The target was the REDY-like protein HapK from Pseudomonadota.

Target sequence: MARQVLLLTYTPRSDVDLDAYHSWLREVDNPFFNGRPAVHRYVNYRVTGAVLGSERFTHFDLLEIEGSGGAGAVFGDPEIARFARDWVRLWGADPDPDSPDQSVNYHVLECEAVAWPVR

Starting nanobody, numbered sequentially rather than by an antibody scheme: QVQLQESGGGLVAAGGSLRLSCAASGNTFTIYSMGWYRQAPGKERELVASIRSGGNTNYADSVKGRFTISRDNAKNTVYLAMASLKPEDTAVYYCAAFAPELDARGRPLPVFIQYWGQGTQVTVSS

Modelled complex:
């Protein structure tokens, strides 16, 4: 079975204290999501630079989904909705000027693996 | 934000069939999945069937083989074909859509919730 992954890309609001945000990711966000039954593995990343191209976001998360339920298996949990509201309030993302139909520069992409490592 | 309108409920004899429809309107581009829940008198609301925008379906065990969910993306409409109906299928059937909350300007937030229709009564007589 192809592993399902959520790719979450974003830039926190420009007025956010990044040290405080990163501490919150380590102490609150990462343990919370890794404790959910629908989450196989969840890692938070900070972009440190562009090797080629331009930086379109400063952060991304990879959330590997347990089983075959897709994004709904994760986001259908009411505690996750409450948690996401706290994220929007505390950290948020500025509006995305290149995507005027979005209120924040935050993307949630449902993905599946196309290729696996050969043994 | 997202509005849902059910139709197709009614009274039917045991063993009979019904087809429910649910049309979505408003900011429908953001809908991740649609589905049907039901609530019988004195019971909690339970999932009956759901379908993701990519086509994957999910059914409650009690309706597998008898009910079929389908979706017409061009019309933003989901259908529930119910066959071999039993008196225990008697309930109010609610359409649901899982989609982002919208801000005051109609833009999606990274917060996902269920939107609900008003419900349609299905009564199966013995």
């Amino acid at each position: 079975m192809a592993r399902q992954v959520l790719l979450l890309t974003y830039t926190p609001r420009s007025d956010v204290d990044l040290d405080a945000y990163h501490s919150w990711l380590r102490e609150v966000d990462n343990p919370f999501f890794n404790g959910r039954p629908a989450v196989h593995r969840y890692v938070n990343y900070r972009v440190t630079g562009a090797v080629l191209g331009s930086e379109r976001f400063t952060h991304f998360d990879l959330l590997e989904i347990e089983g075959s339920g897709g994004a709904g298996a994760v986001f259908g949990d009411p505690e996750i909705a409450r948690f996401a509201r706290d994220w929007v309030r505390l950290w948020g993302a500025d509006p995305d000027p290149d995507s005027p139909d979005q209120s924040v520069n935050y993307h949630v992409l449902e993905c599946e693996a196309v290729a696996w490592p050969v043994r | 934000q997202v509005q849902l309108q059910e139709s197709g409920g009614g009274l039917v004899a045991a063993g009979g069939s019904l087809r429910l429809s649910c049309a979505a309107s408003g900011n429908t581009f953001t809908i991740y999945s649609m589905g049907w829940y039901r609530q019988a008198p004195g019971k909690e609301r339970e999932l009956v069937a759901s379908i993701r925008s990519g086509g994957n379906t999910n059914y409650a065990d009690s309706v597998k083989g008898r009910f079929t969910i389908s979706r017409d993306n061009a019309k933003n409409t989901v259908y529930l074909a119910m066959a071999s109906l039993k008196p225990e299928d008697t309930a109010v059937y609610y359409c649901a859509a899982f989609a982002p909350e919208l801000d005051a300007r109609g833009r999606p937030l990274p917060v996902f919730i269920q939107y609900w229709g008003q419900g349609t009564q299905v009564t199966v007589s013995s």

All structures and binding outcomes described here were predicted by computer, and none was measured.

The first trial combined three mutations in the binder's CDR3, F to Y at position 98, F to L at 112 and I to F at 113, and ranked worse than the starting design, which remained the baseline. The original phenylalanines had both rested against target F75, while I113 only grazed target R85. The variant could not be placed reliably on the target, so a disturbed hydrophobic patch was only a possible explanation.

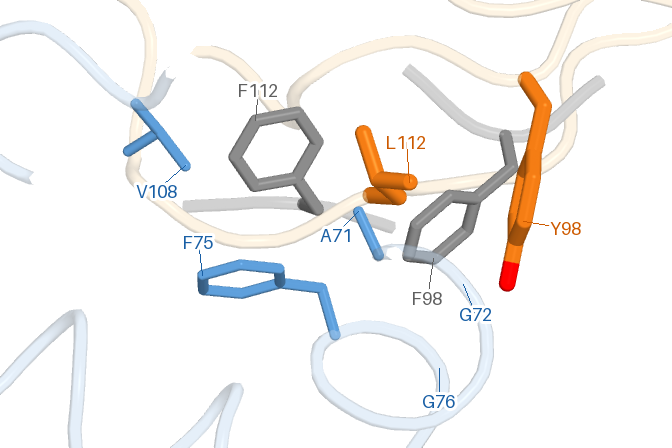
F to L at 112 and F to Y at 98 near target F75, G76 and V108, with old side chains gray, new ones orange and target residues blue. Each close-up shows one of several predicted models, with close polar atoms joined by dashes; a bond that most other predictions lack is treated as absent in the text.

Trial 2 changed S to E at position 33, in CDR1, and the ranking was essentially unchanged. The serine had made no lasting contact, and the longer glutamate merely brushed target G72. The mutation was not retained.

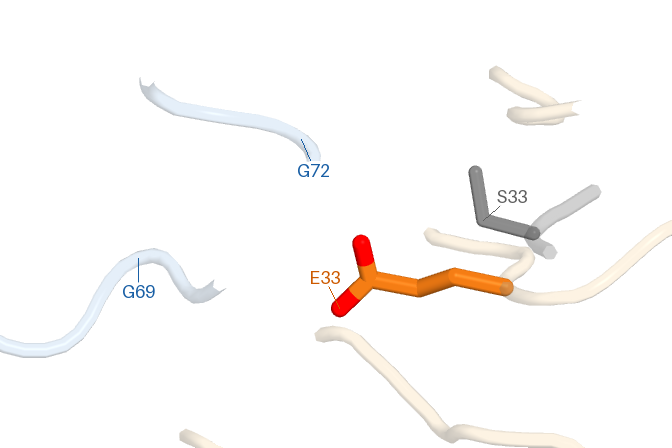
S to E at 33, with target G69 and G72.

Trial 3 paired S to E at position 33 with F to L at 98. It was predicted to bind far more tightly and became the baseline. The leucine kept the contact with target F75 but gave up that with G76, and binder V111 gained packing against target A81. Since the glutamate alone had changed little, the leucine probably drove the gain, although it was never tested by itself. A smaller hydrophobic side chain may have let CDR3 settle better against the target's helices.

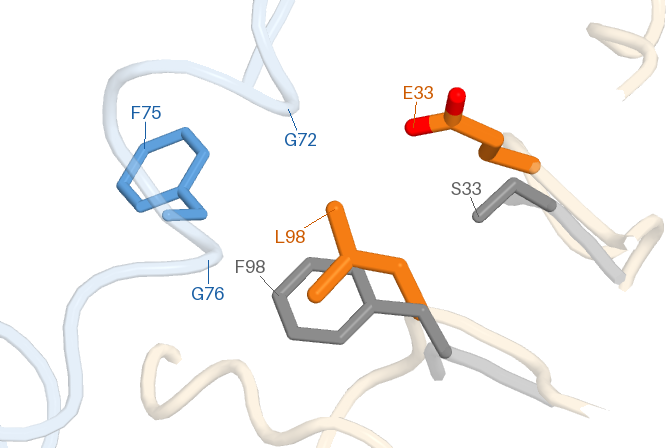
F to L at 98 and S to E at 33, with target G72, F75 and G76.

In trial 4, L to K at position 98, R to P at 105 and F to S at 112 made the modelled interface deteriorate sharply, and all were discarded. Binder L98 and F112 had covered target F75, with F112 also reaching V108, and binder R105 had formed a salt bridge with target D98. No dependable pose emerged. Charged and polar groups would suit that greasy patch poorly, but their effect could not be separated from the proline's.

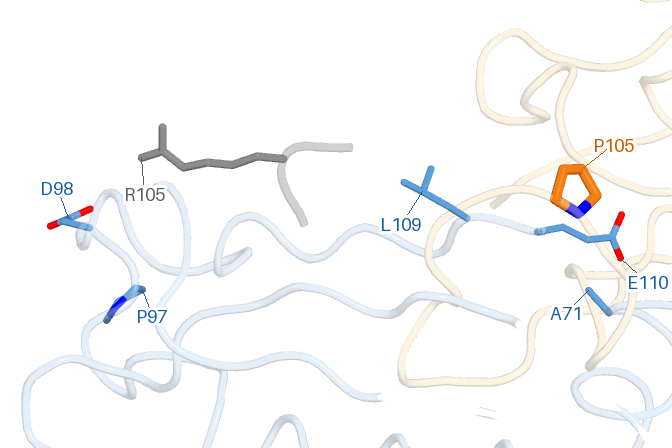
R to P at 105, laid onto the earlier design's pose, with target P97 and D98.

With P to L at position 108, trial 5 ranked level with the baseline, which stayed in place. The proline had made a backbone hydrogen bond to target S103. Leucine, which has the amide hydrogen that proline lacks, kept this bond, paired its backbone with those of target D101 and S103, and packed against D101 and Q102. The added contacts brought no evident advantage.

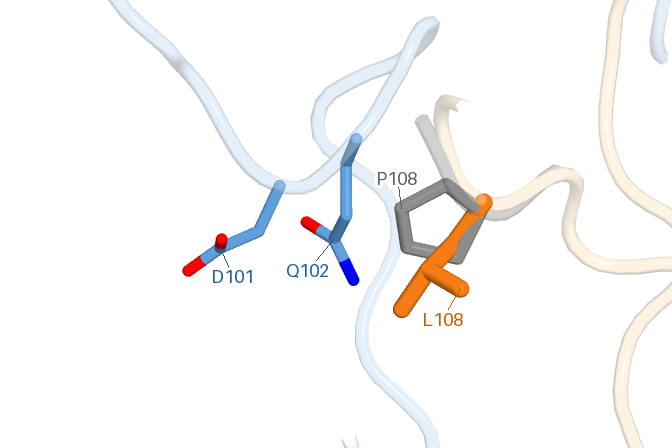
P to L at 108, with target D101 and Q102.

Trial 6 introduced E to Q at position 101 and D to Y at 103, and was rejected because it was predicted to bind much more weakly. Binder E101 had formed a salt bridge with target R85, whereas D103 had no stable partner. Losing the charge pair was a plausible cause, though the variant's position on the target was uncertain and the tyrosine may have contributed.

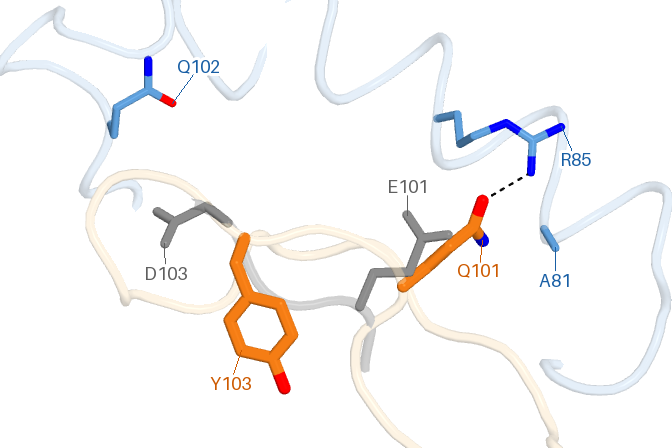
E to Q at 101 and D to Y at 103, with target A81, R85 and Q102.

P to Y at position 110, the sole mutation of trial 7, ranked far worse and was dropped. The proline had nestled against target W87, V88 and Y106, and its replacement left no credible pose. This hydrophobic site seemed to favor a compact ring, which may also have held CDR3 in shape.

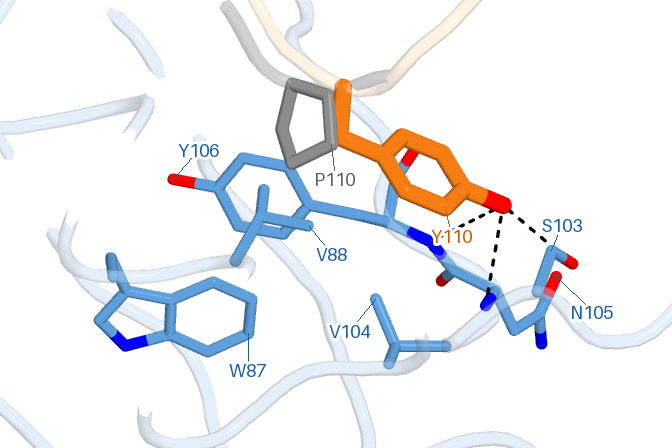
P to Y at 110, with target W87, V88, V104 and Y106.

Trial 8 changed Q to M at position 114, and the modelled interface improved, giving a new baseline. The glutamine had not engaged the target consistently, but methionine lay against target G72 and G76. Glycines leave a helix surface exposed, and a flexible nonpolar side chain probably covered it better than a polar amide could.

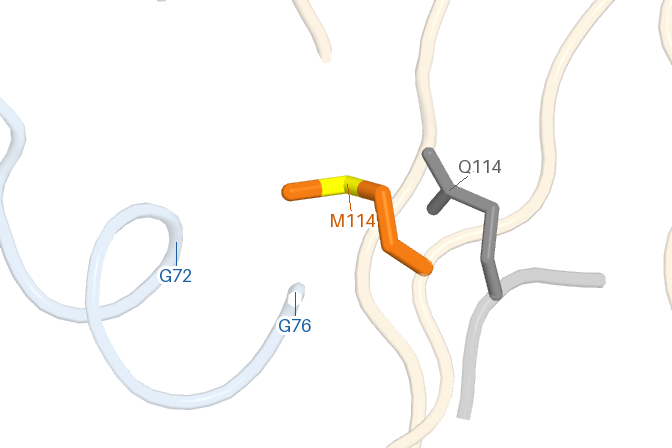
Q to M at 114, with target G72 and G76.

Trial 9 made Y to V at position 59, in CDR2, and R to M at 105. The pair was predicted to bind worse and was set aside. Neither residue at 59 touched the target persistently, and the methionine forfeited the salt bridge with target D98. That was the visible loss, but an indirect effect of the valine was also possible.

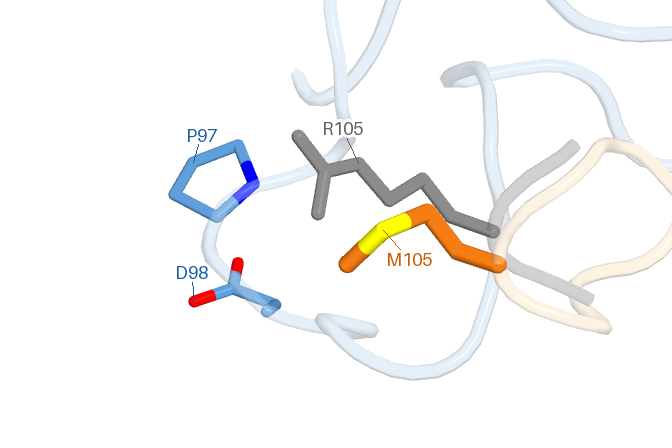
R to M at 105, with target P97 and D98.

In trial 10, Y to F at position 32, E to Q at 101 and F to L at 112 ranked far below the baseline and were not kept. Binder F32 packed against target A71 and E110 but lacked the hydroxyl that had bonded to E110. Binder Q101 reduced the salt bridge with target R85 to a hydrogen bond, and L112 still met target F75 but no longer V108. Each conservative mutation thus gave something up, and none could be singled out.

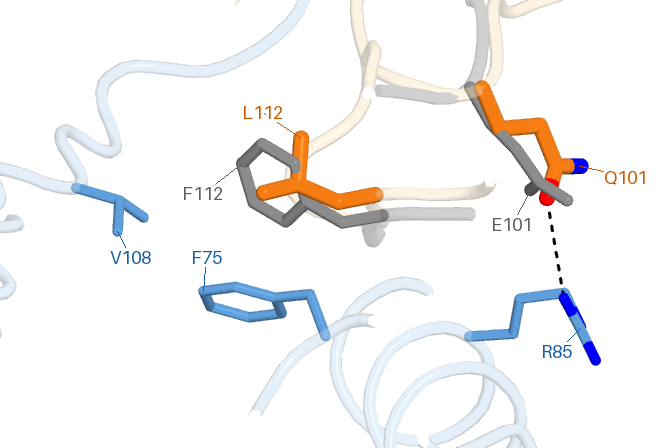
F to L at 112 and E to Q at 101, with target F75, R85 and V108.

Much weaker binding was predicted in trial 11, for E to Y at position 33 with P to I at 110, so the baseline stood. Removing the glutamate should have relieved its like-charge proximity to target E110, but the proline that fitted against target W87, V88 and Y106 went too, and no reliable pose remained. The result was consistent with a need for proline, although the new tyrosine could have shared the blame.

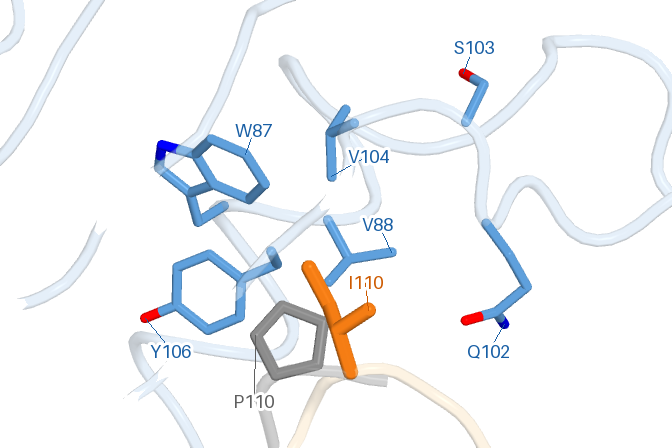
P to I at 110, with target W87, V88 and Y106.

Trial 12, N to G at position 56 in CDR2, made no appreciable difference to the ranking and was not carried forward. Neither residue held any contact with the target.

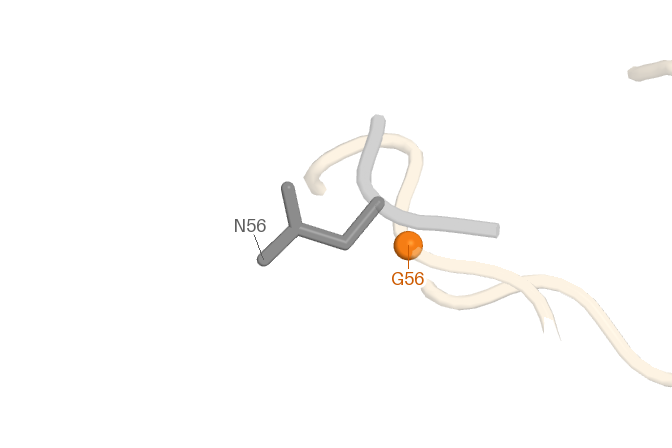
N to G at 56, with no target residue near enough to draw.

Trial 13 brought together R to N at position 52, R to T at 105 and P to L at 108. It was predicted to bind better and became the baseline. Binder N52 replaced a salt bridge to target E110 with a hydrogen bond, T105 abandoned the salt bridge to target D98, and L108 again paired with the backbone of target D101 and S103. Binder E33 gained a hydrogen bond to the backbone of target A71, while binder N58 exchanged its bond to the backbone of target S68 for one to Q4 and packed against G69. The shorter residue at 52 may have let CDR1 and CDR2 sit closer, but no mutation was isolated on this baseline. Neither salt bridge appeared essential.

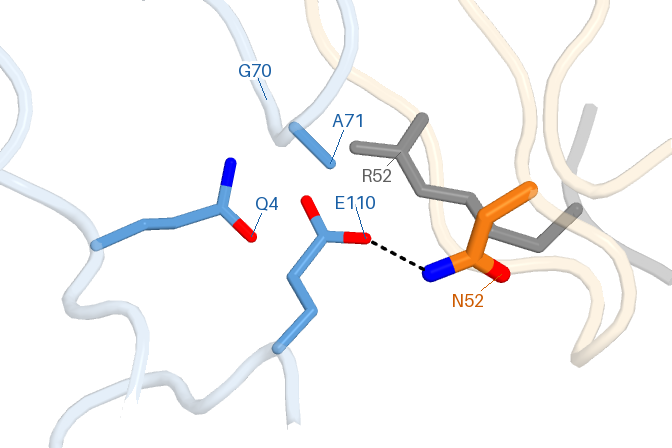
R to N at 52, with target Q4, G70, A71 and E110.

When trial 14 changed L to M at position 98, the modelled interface deteriorated, and leucine was retained. It had packed against target A71, G72 and F75, whereas methionine missed G72. Hydrogen bonds from binder E33 to the backbone of target A71, and from the backbone of binder Y59 to target S68, also disappeared. Leucine's branched shape apparently mattered as well as its hydrophobicity.

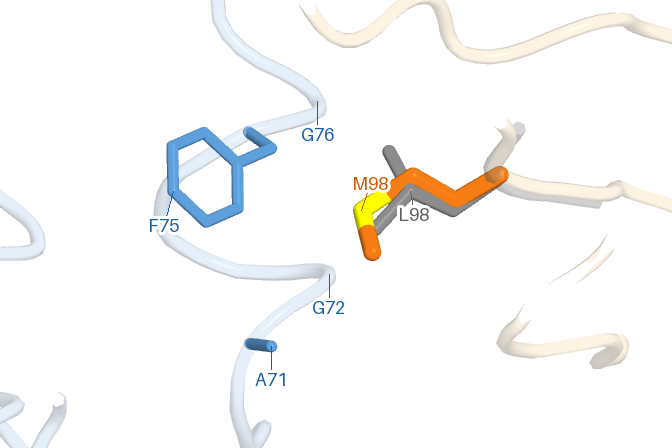
L to M at 98, with target A71, G72, F75 and G76.

Trial 15 tested P to Y at position 110 on the current baseline. It ranked far worse and was discarded. The proline had sat against target V88, V104 and Y106, but the tyrosine lay against A81 and R85, hydrogen bonding to the latter, and the whole binder shifted. Binder L47 gained contact with target G69, while binder Y32 lost target E110 and binder E33 lost its bond to A71. The large ring seemingly could not occupy the proline's site.

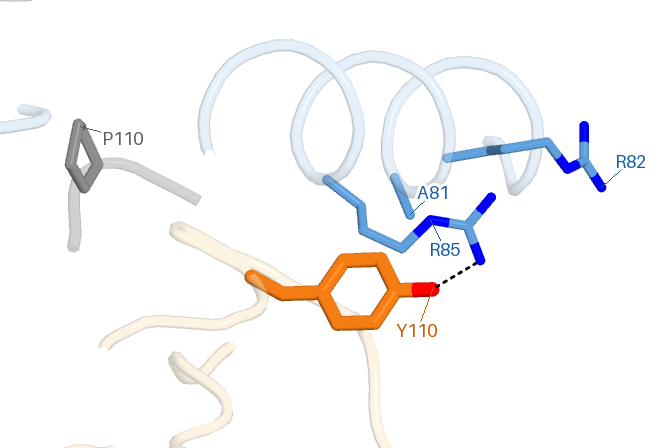
P to Y at 110, the old binder laid onto the new pose, with target A81, R82 and R85.

Trial 16 combined Y to I at position 59 with E to Y at 101, and predicted binding was much weaker, so neither was adopted. The backbone hydrogen bond to target S68 and the salt bridge to target R85 both vanished. Binder E33 also lost its bonds to the backbone of target A71 and G72, and binder L98 left G72. Every variant lacking E101 had fared badly, which suggested that its charge mattered, though it was never mutated alone.

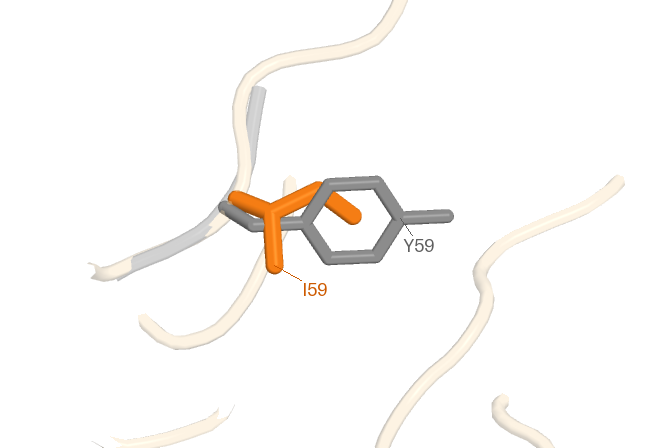
Y to I at 59, the old binder laid onto the new pose, with no target residue near enough to draw.

The best design was that of trial 13, which ranked far better than the start and had a confidently predicted interface. It carried S to E at position 33, R to N at 52, F to L at 98, R to T at 105, P to L at 108 and Q to M at 114.

Final sequence: QVQLQESGGGLVAAGGSLRLSCAASGNTFTIYEMGWYRQAPGKERELVASINSGGNTNYADSVKGRFTISRDNAKNTVYLAMASLKPEDTAVYYCAALAPELDATGRLLPVFIMYWGQGTQVTVSS

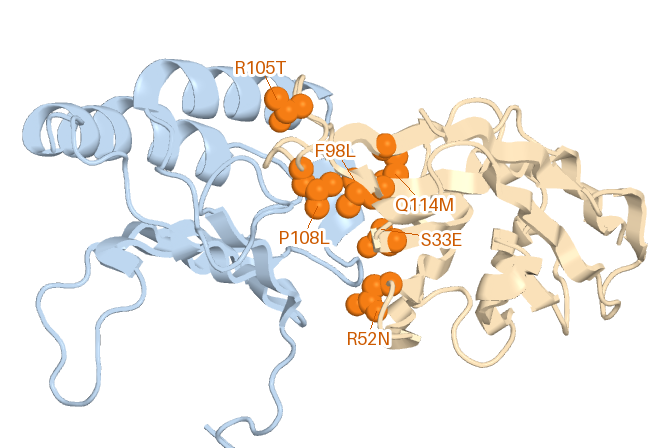
The final complex, with the target pale blue, the binder pale orange and the side chains that differ from the start as orange spheres.

Overall, the predictions favored nonpolar cover for the target helix bearing G72, F75 and G76, supplied by leucine at binder position 98, phenylalanine at 112 and methionine at 114. They favored proline at binder position 110, against target V88, V104 and Y106, with binder V111 resting on target A81, A84 and R85. The preferred polar partners were binder E101 for target R85, the hydrogen-bonding binder Y32 and N52 for target E110, and binder E33 for the backbone of target A71 and G72. The clearest things to avoid were tyrosine at binder position 110 and methionine or phenylalanine at 98. On the weaker evidence of combined mutations, the predictions also disfavored removing the charge at 101, replacing the tyrosines at 32 and 59, or placing polar side chains against target F75.